# Editing a minibinder against ribonuclease VapC

Target, ribonuclease VapC from Verrucomicrobiota: MFSTLPKTPLLMANLVLPDSNFFVNCARAGTDPFRQLGARSDDYEFATCGMVVLEVCRGRRDPNILRRFQENFGVMIFIPTSNQIWERAAQLAWSLDRKGAIIQAQDVLIAAHALQTDATVLTFDAHFHYIPGLRVVDHLD

Starting binder: QRKSPFNKSLVLVTVIRANPDGTYTVQFDDADGRVQARRIPESRLRRSSASGTDTLYAVIGPDDPVQ

All structures and binding effects here were computed, not measured.

## 1. Positions 10, 47 and 56

This variant changed L to Y at position 10, R to L at position 47 and L to W at position 56, and its predicted affinity decreased. Binder L10 and R47 had made backbone hydrogen bonds with target F78 and L10, respectively. The variant could not be placed reliably, so no contact explained the loss. The starting binder remained the working design.

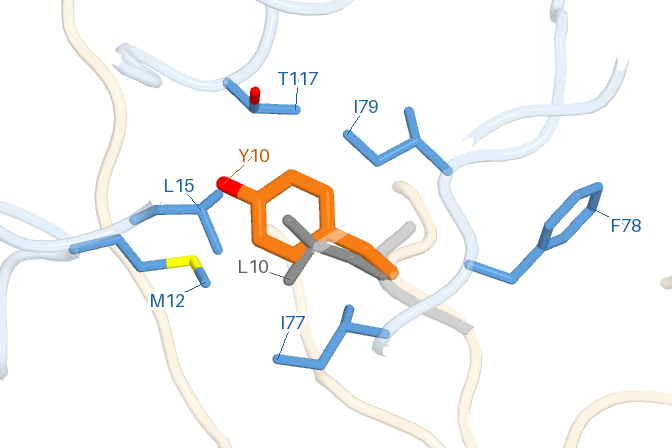
L (gray) to Y (orange) at position 10, with target residues including F78, I79 and T117 in blue. These views use one predicted model apiece and draw its polar contacts as dashes; a bond that most other predictions lack is treated as absent in the text.

## 2. Positions 9, 10 and 24

Evaluated S to L at position 9, L to F at position 10 and Y to F at position 24. Predicted verdict: loss. Binder L9 traded target P80 for F78, F10 reached target M12, L15 and I77, and F24 left target P6. Binder R46 also lost its salt bridge to target E45, suggesting that the edits disturbed the wider fit. None was kept.

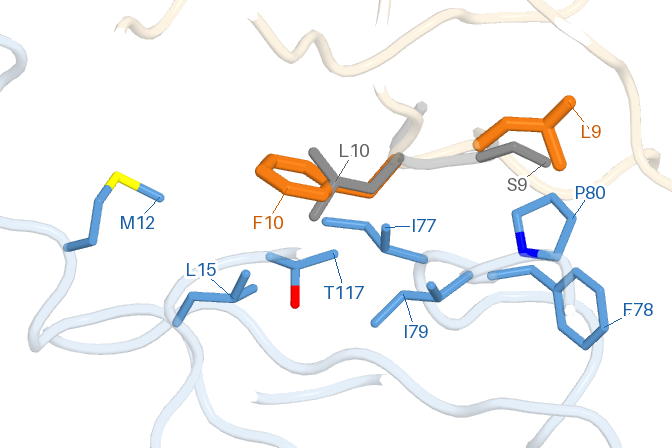
L to F at position 10 and S to L at position 9, with target M12, F78 and P80.

## 3. Position 8

After K to L at position 8, modeled affinity was higher. This first-strand residue kept its backbone hydrogen bond to target F78 but stopped resting against I77, so the contacts did not explain the gain. Removing a charge beside a hydrophobic patch may have helped. L8 entered the working design.

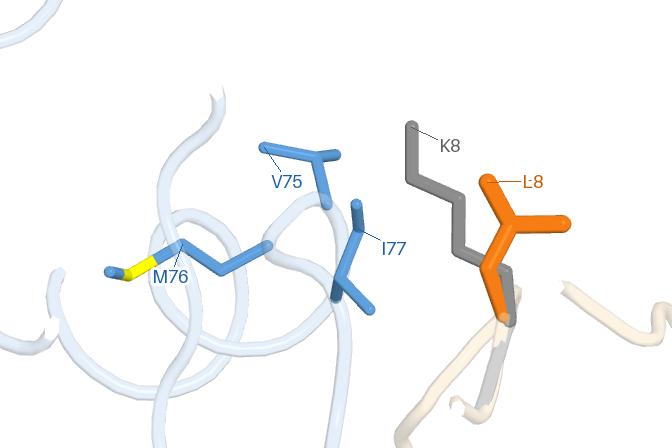
K to L at position 8, with target V75, M76 and I77.

## 4. Positions 5, 9 and 10

Following P to A at position 5, S to T at position 9 and L to V at position 10, the binder was predicted to bind far more weakly. Binder L10 had lain against target M12, I79 and T117, which a shorter valine might not reach. With no dependable pose, the cause stayed uncertain. The edits were dropped.

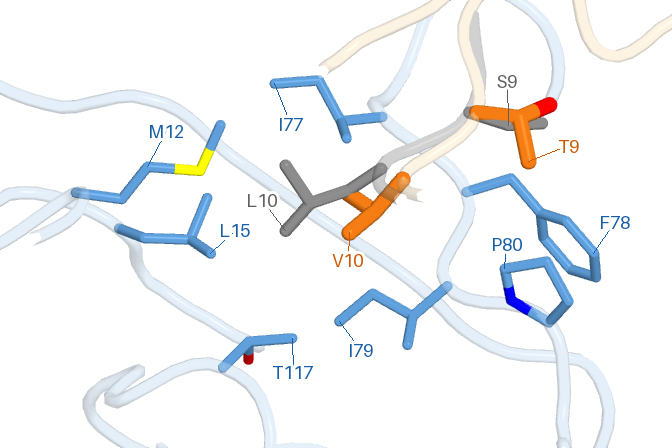
L to V at position 10 and S to T at position 9, with target I79, P80 and T117.

## 5. Position 8

As for L to Y at position 8, the variant was expected to bind about as tightly as the working design. Both residues offered only the backbone hydrogen bond to target F78, so the ring apparently added nothing. L8 stayed.

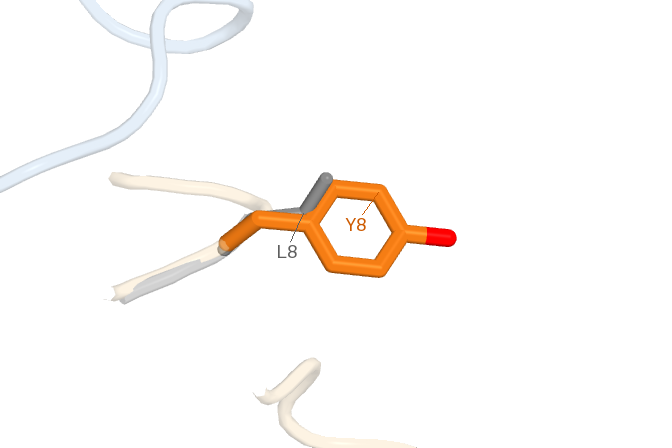
L to Y at position 8, with no target residue near enough to draw.

## 6. Position 9

With S to Q at position 9, the binder ranked alongside the working design in predicted binding. Serine had sat against target P80, whereas the longer glutamine only grazed I77, F78 and P80. S9 was retained.

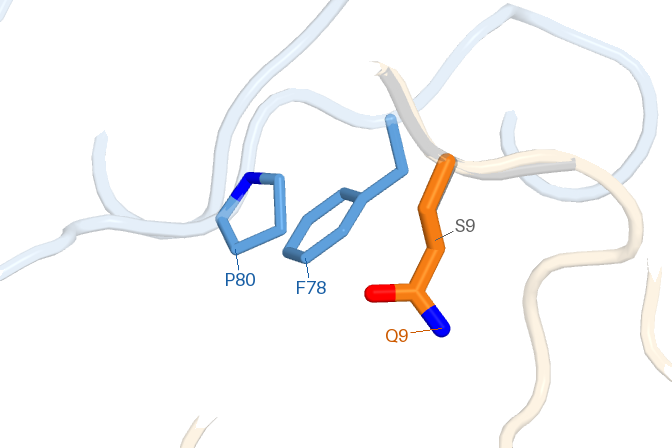
S to Q at position 9, with target F78 and P80.

## 7. Positions 8, 14 and 43

This variant combined L to I at position 8, T to R at position 14 and S to V at position 43, and its computed affinity decreased. Binder I8 gained contact with target I77, position 14 still lacked a stable partner, and position 43 still brushed target L10. These contacts left the loss unexplained. The edits were discarded.

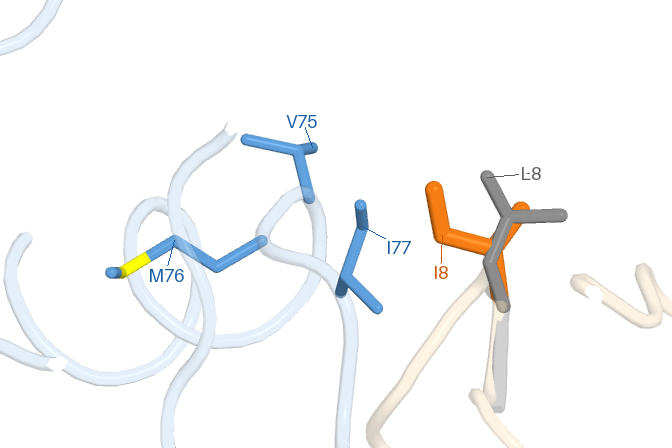
L to I at position 8, with target V75, M76 and I77.

## 8. Positions 7, 50 and 59

Evaluated N to A at position 7, A to S at position 50 and V to L at position 59. Predicted verdict: gain. On the binder's last strand, L59 settled against target I77, which valine had hardly reached. Binder A7 kept the backbone hydrogen bond to target G74, while S50 loosened contact with target D118. Better hydrophobic reach at 59 was a plausible cause, though not isolated. All three edits joined the working design.

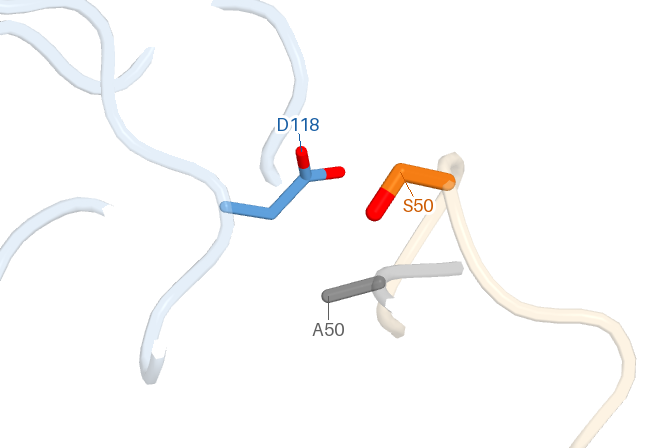
A to S at position 50 near target D118, with the old binder superimposed on the new pose.

## 9. Positions 10, 15 and 42

After L to I at position 10, V to L at position 15 and E to M at position 42, predicted affinity was about the same. Binder I10 exchanged target T117 for I77 and I79, L15 eased off target P6, and M42 met target T8. Gains and losses may have canceled. The working design stood.

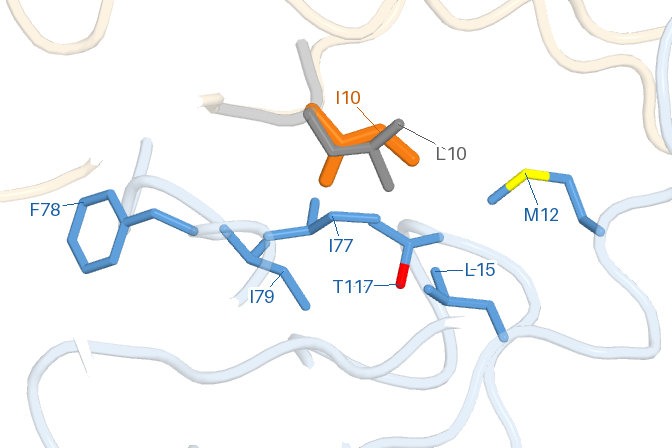
L to I at position 10, with target M12, I77, I79 and T117.

## 10. Positions 7, 15 and 47

Following A to N at position 7, V to F at position 15 and R to E at position 47, modeled binding was weaker. Binder N7 kept its backbone bond, and F15 added target T4 and L5. Binder E47 held its backbone bonds but lost target L11, perhaps because glutamate is shorter than arginine. Nothing was carried forward.

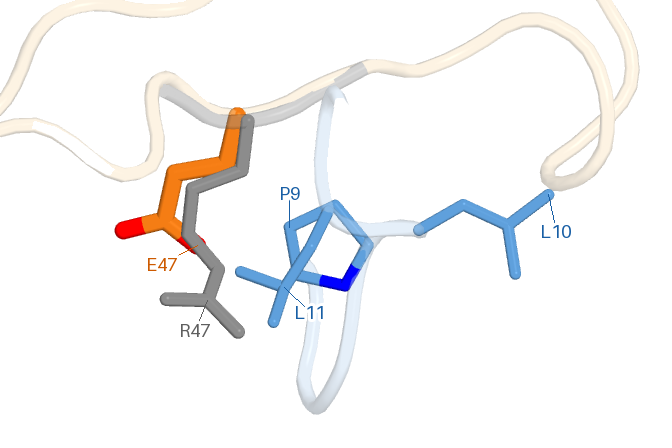
R to E at position 47, with target P9, L10 and L11.

## 11. Positions 12, 46 and 47

As for L to I at position 12, R to L at position 46 and R to H at position 47, the variant was predicted to bind more loosely. Binder I12 gained target Q116, and H47 preserved arginine's contacts. Binder L46 still touched target L10 and M12 but could not form the salt bridge to E45, the likeliest cost. The variant was set aside.

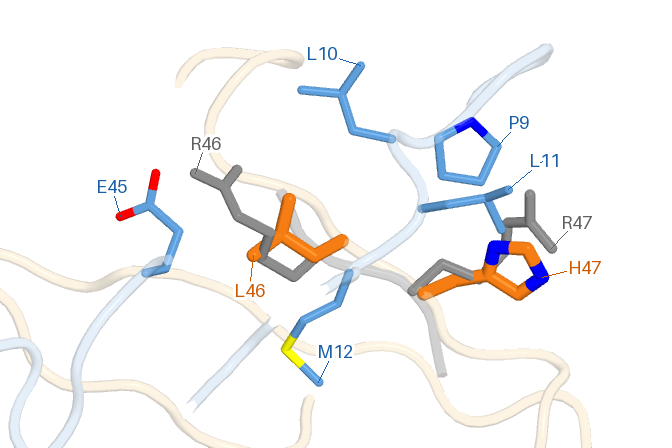
R to H at position 47 and R to L at position 46, with target L10, M12 and E45.

## 12. Positions 12, 16 and 59

With L to I at position 12, I to V at position 16 and L to N at position 59, the binder ranked far below the working design in predicted binding. Positions 12 and 16 made little or no target contact. Binder N59 still met target I77, but a polar amide probably suited that hydrophobic neighbor poorly. Binder L10 also lost target M12. No edit was adopted.

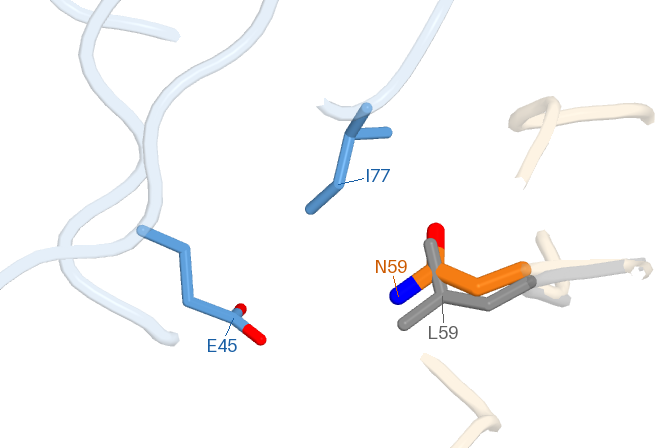
L to N at position 59, with target E45 and I77.

## 13. Positions 9, 55 and 57

This variant carried S to T at position 9, T to R at position 55 and Y to F at position 57, and its predicted affinity increased. Binder F57 stayed against target M12 and T117 but gave up tyrosine's hydrogen bond to the Q116 backbone. Binder R55 now bonded to that backbone, and T9 kept target P80. Dividing packing and hydrogen bonding between two residues may have helped. All three edits entered the working design.

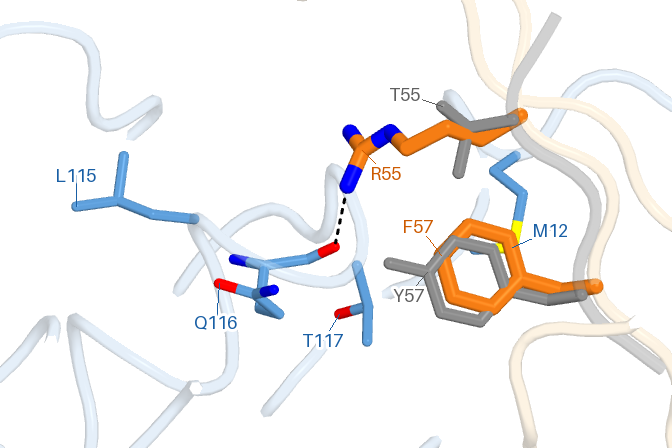
Y to F at position 57 and T to R at position 55, with target M12, Q116 and T117.

## 14. Positions 46, 47 and 55

Evaluated R to I at position 46, R to Y at position 47 and R to F at position 55. Predicted verdict: large loss. Binder I46 lost the salt bridge to target E45, Y47 lost target L11 and the backbone bond to M12, and F55 lost target Q116. The missing polar links probably mattered together. The arginines stayed.

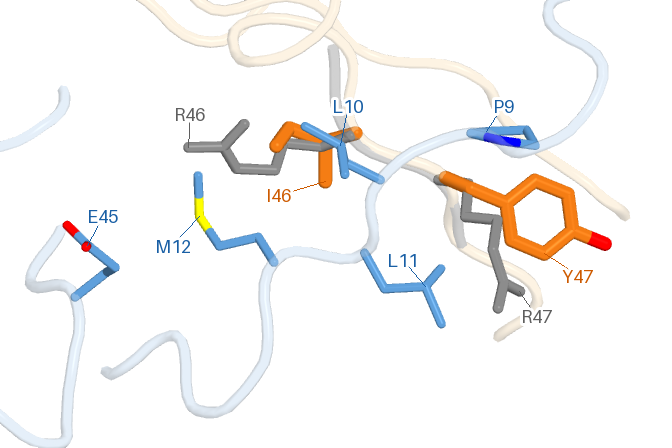
R to Y at position 47 and R to I at position 46, with target L11, M12 and E45.

## 15. Positions 9, 24 and 47

After T to L at position 9, Y to E at position 24 and R to Q at position 47, computed affinity was lower. Binder L9 again moved from target P80 to F78, and E24 left target P6. Binder Q47 kept its backbone bonds but shed target P9 and L11. Reduced packing on these nonpolar residues could account for the drop. The working design was unchanged.

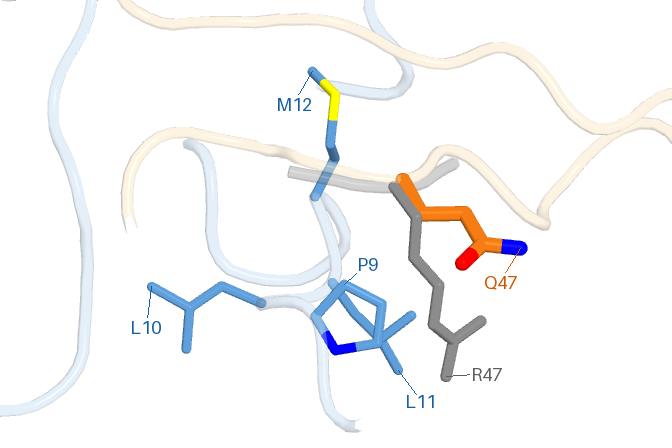
R to Q at position 47, with target P9, L10, L11 and M12.

## 16. Position 46

Following R to E at position 46, the binder was predicted to bind far more weakly. The salt bridge to target E45 vanished, and packing shifted from target L10 and M12 to L11. Neighboring binder R47 lost its backbone bonds as well. Repulsion between the glutamates probably displaced this strand. R46 was kept.

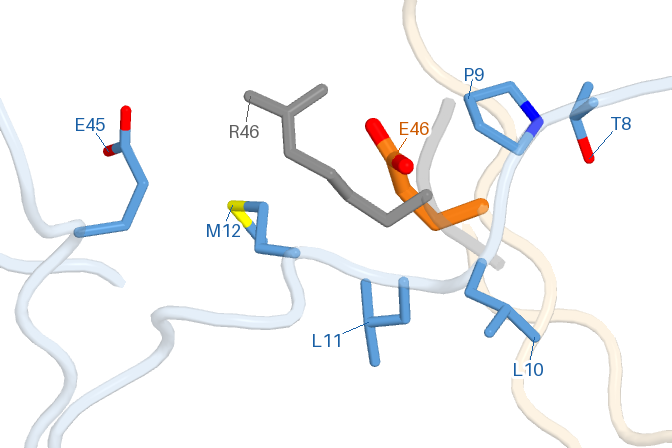
R to E at position 46, with target L10, L11, M12 and E45.

## 17. Position 6

As for F to L at position 6, the variant was expected to bind more loosely. From its loop, binder F6 had covered target F73, G74 and F78, whereas leucine only skimmed G74. Binder A7 also lost its backbone bond to target G74. The ring likely anchored the loop against this aromatic patch, and F6 stayed.

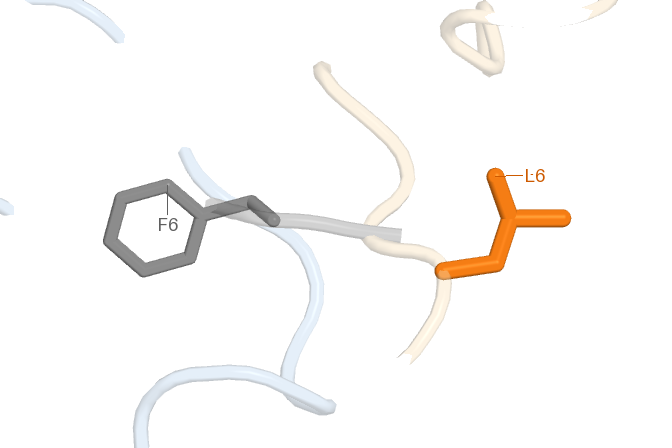
F to L at position 6, with the old binder superimposed on the new pose and no target residue near enough to draw.

## Final design

Variant 13 was the best overall, with predicted binding far better than the starting binder's. It carried the new residues A7, L8, T9, S50, R55, F57 and L59.

Final sequence: QRKSPFALTLVLVTVIRANPDGTYTVQFDDADGRVQARRIPESRLRRSSSSGTDRLFALIGPDDPVQ

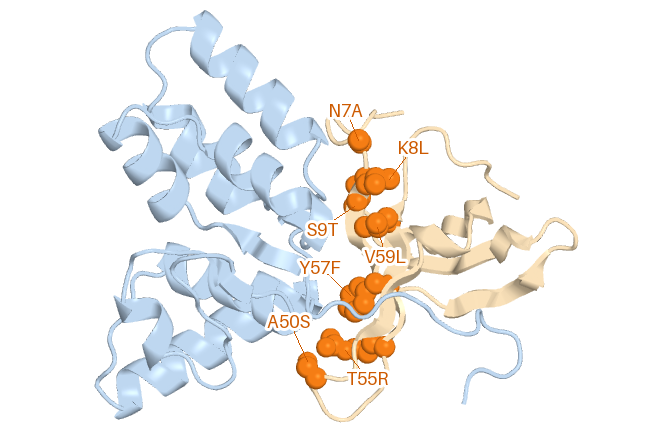
The final complex, with the target pale blue, the binder pale orange and side chains that differ from the start as orange spheres.

## What this target wants

The predictions favored a binder that paired its backbone with two target segments: binder positions 7, 8 and 10 with target G74 and F78, and binder position 47 with target L10 and M12.

Single edits gave the clearest side-chain preferences. The models favored a positive arginine at binder position 46 opposite target E45, an aromatic ring at 6 against target F73 and F78, and leucine or tyrosine over lysine at 8.

Combined edits supported the rest more tentatively. They favored leucine or isoleucine at binder position 10, leucine at 59 against target I77, tyrosine at 24 on target P6, and a long arginine at 47 across target P9 and L11. They also favored binder F57 on target M12 and T117, with binder R55 reaching the target Q116 backbone. Position 9 accepted serine, threonine or glutamine.

The predictions argued against reversing the charge at 46 or removing the ring at 6. Less directly, they disfavored a hydrophobic residue at 46, a polar one at 59, leucine at 9, and an aromatic residue or valine at 10.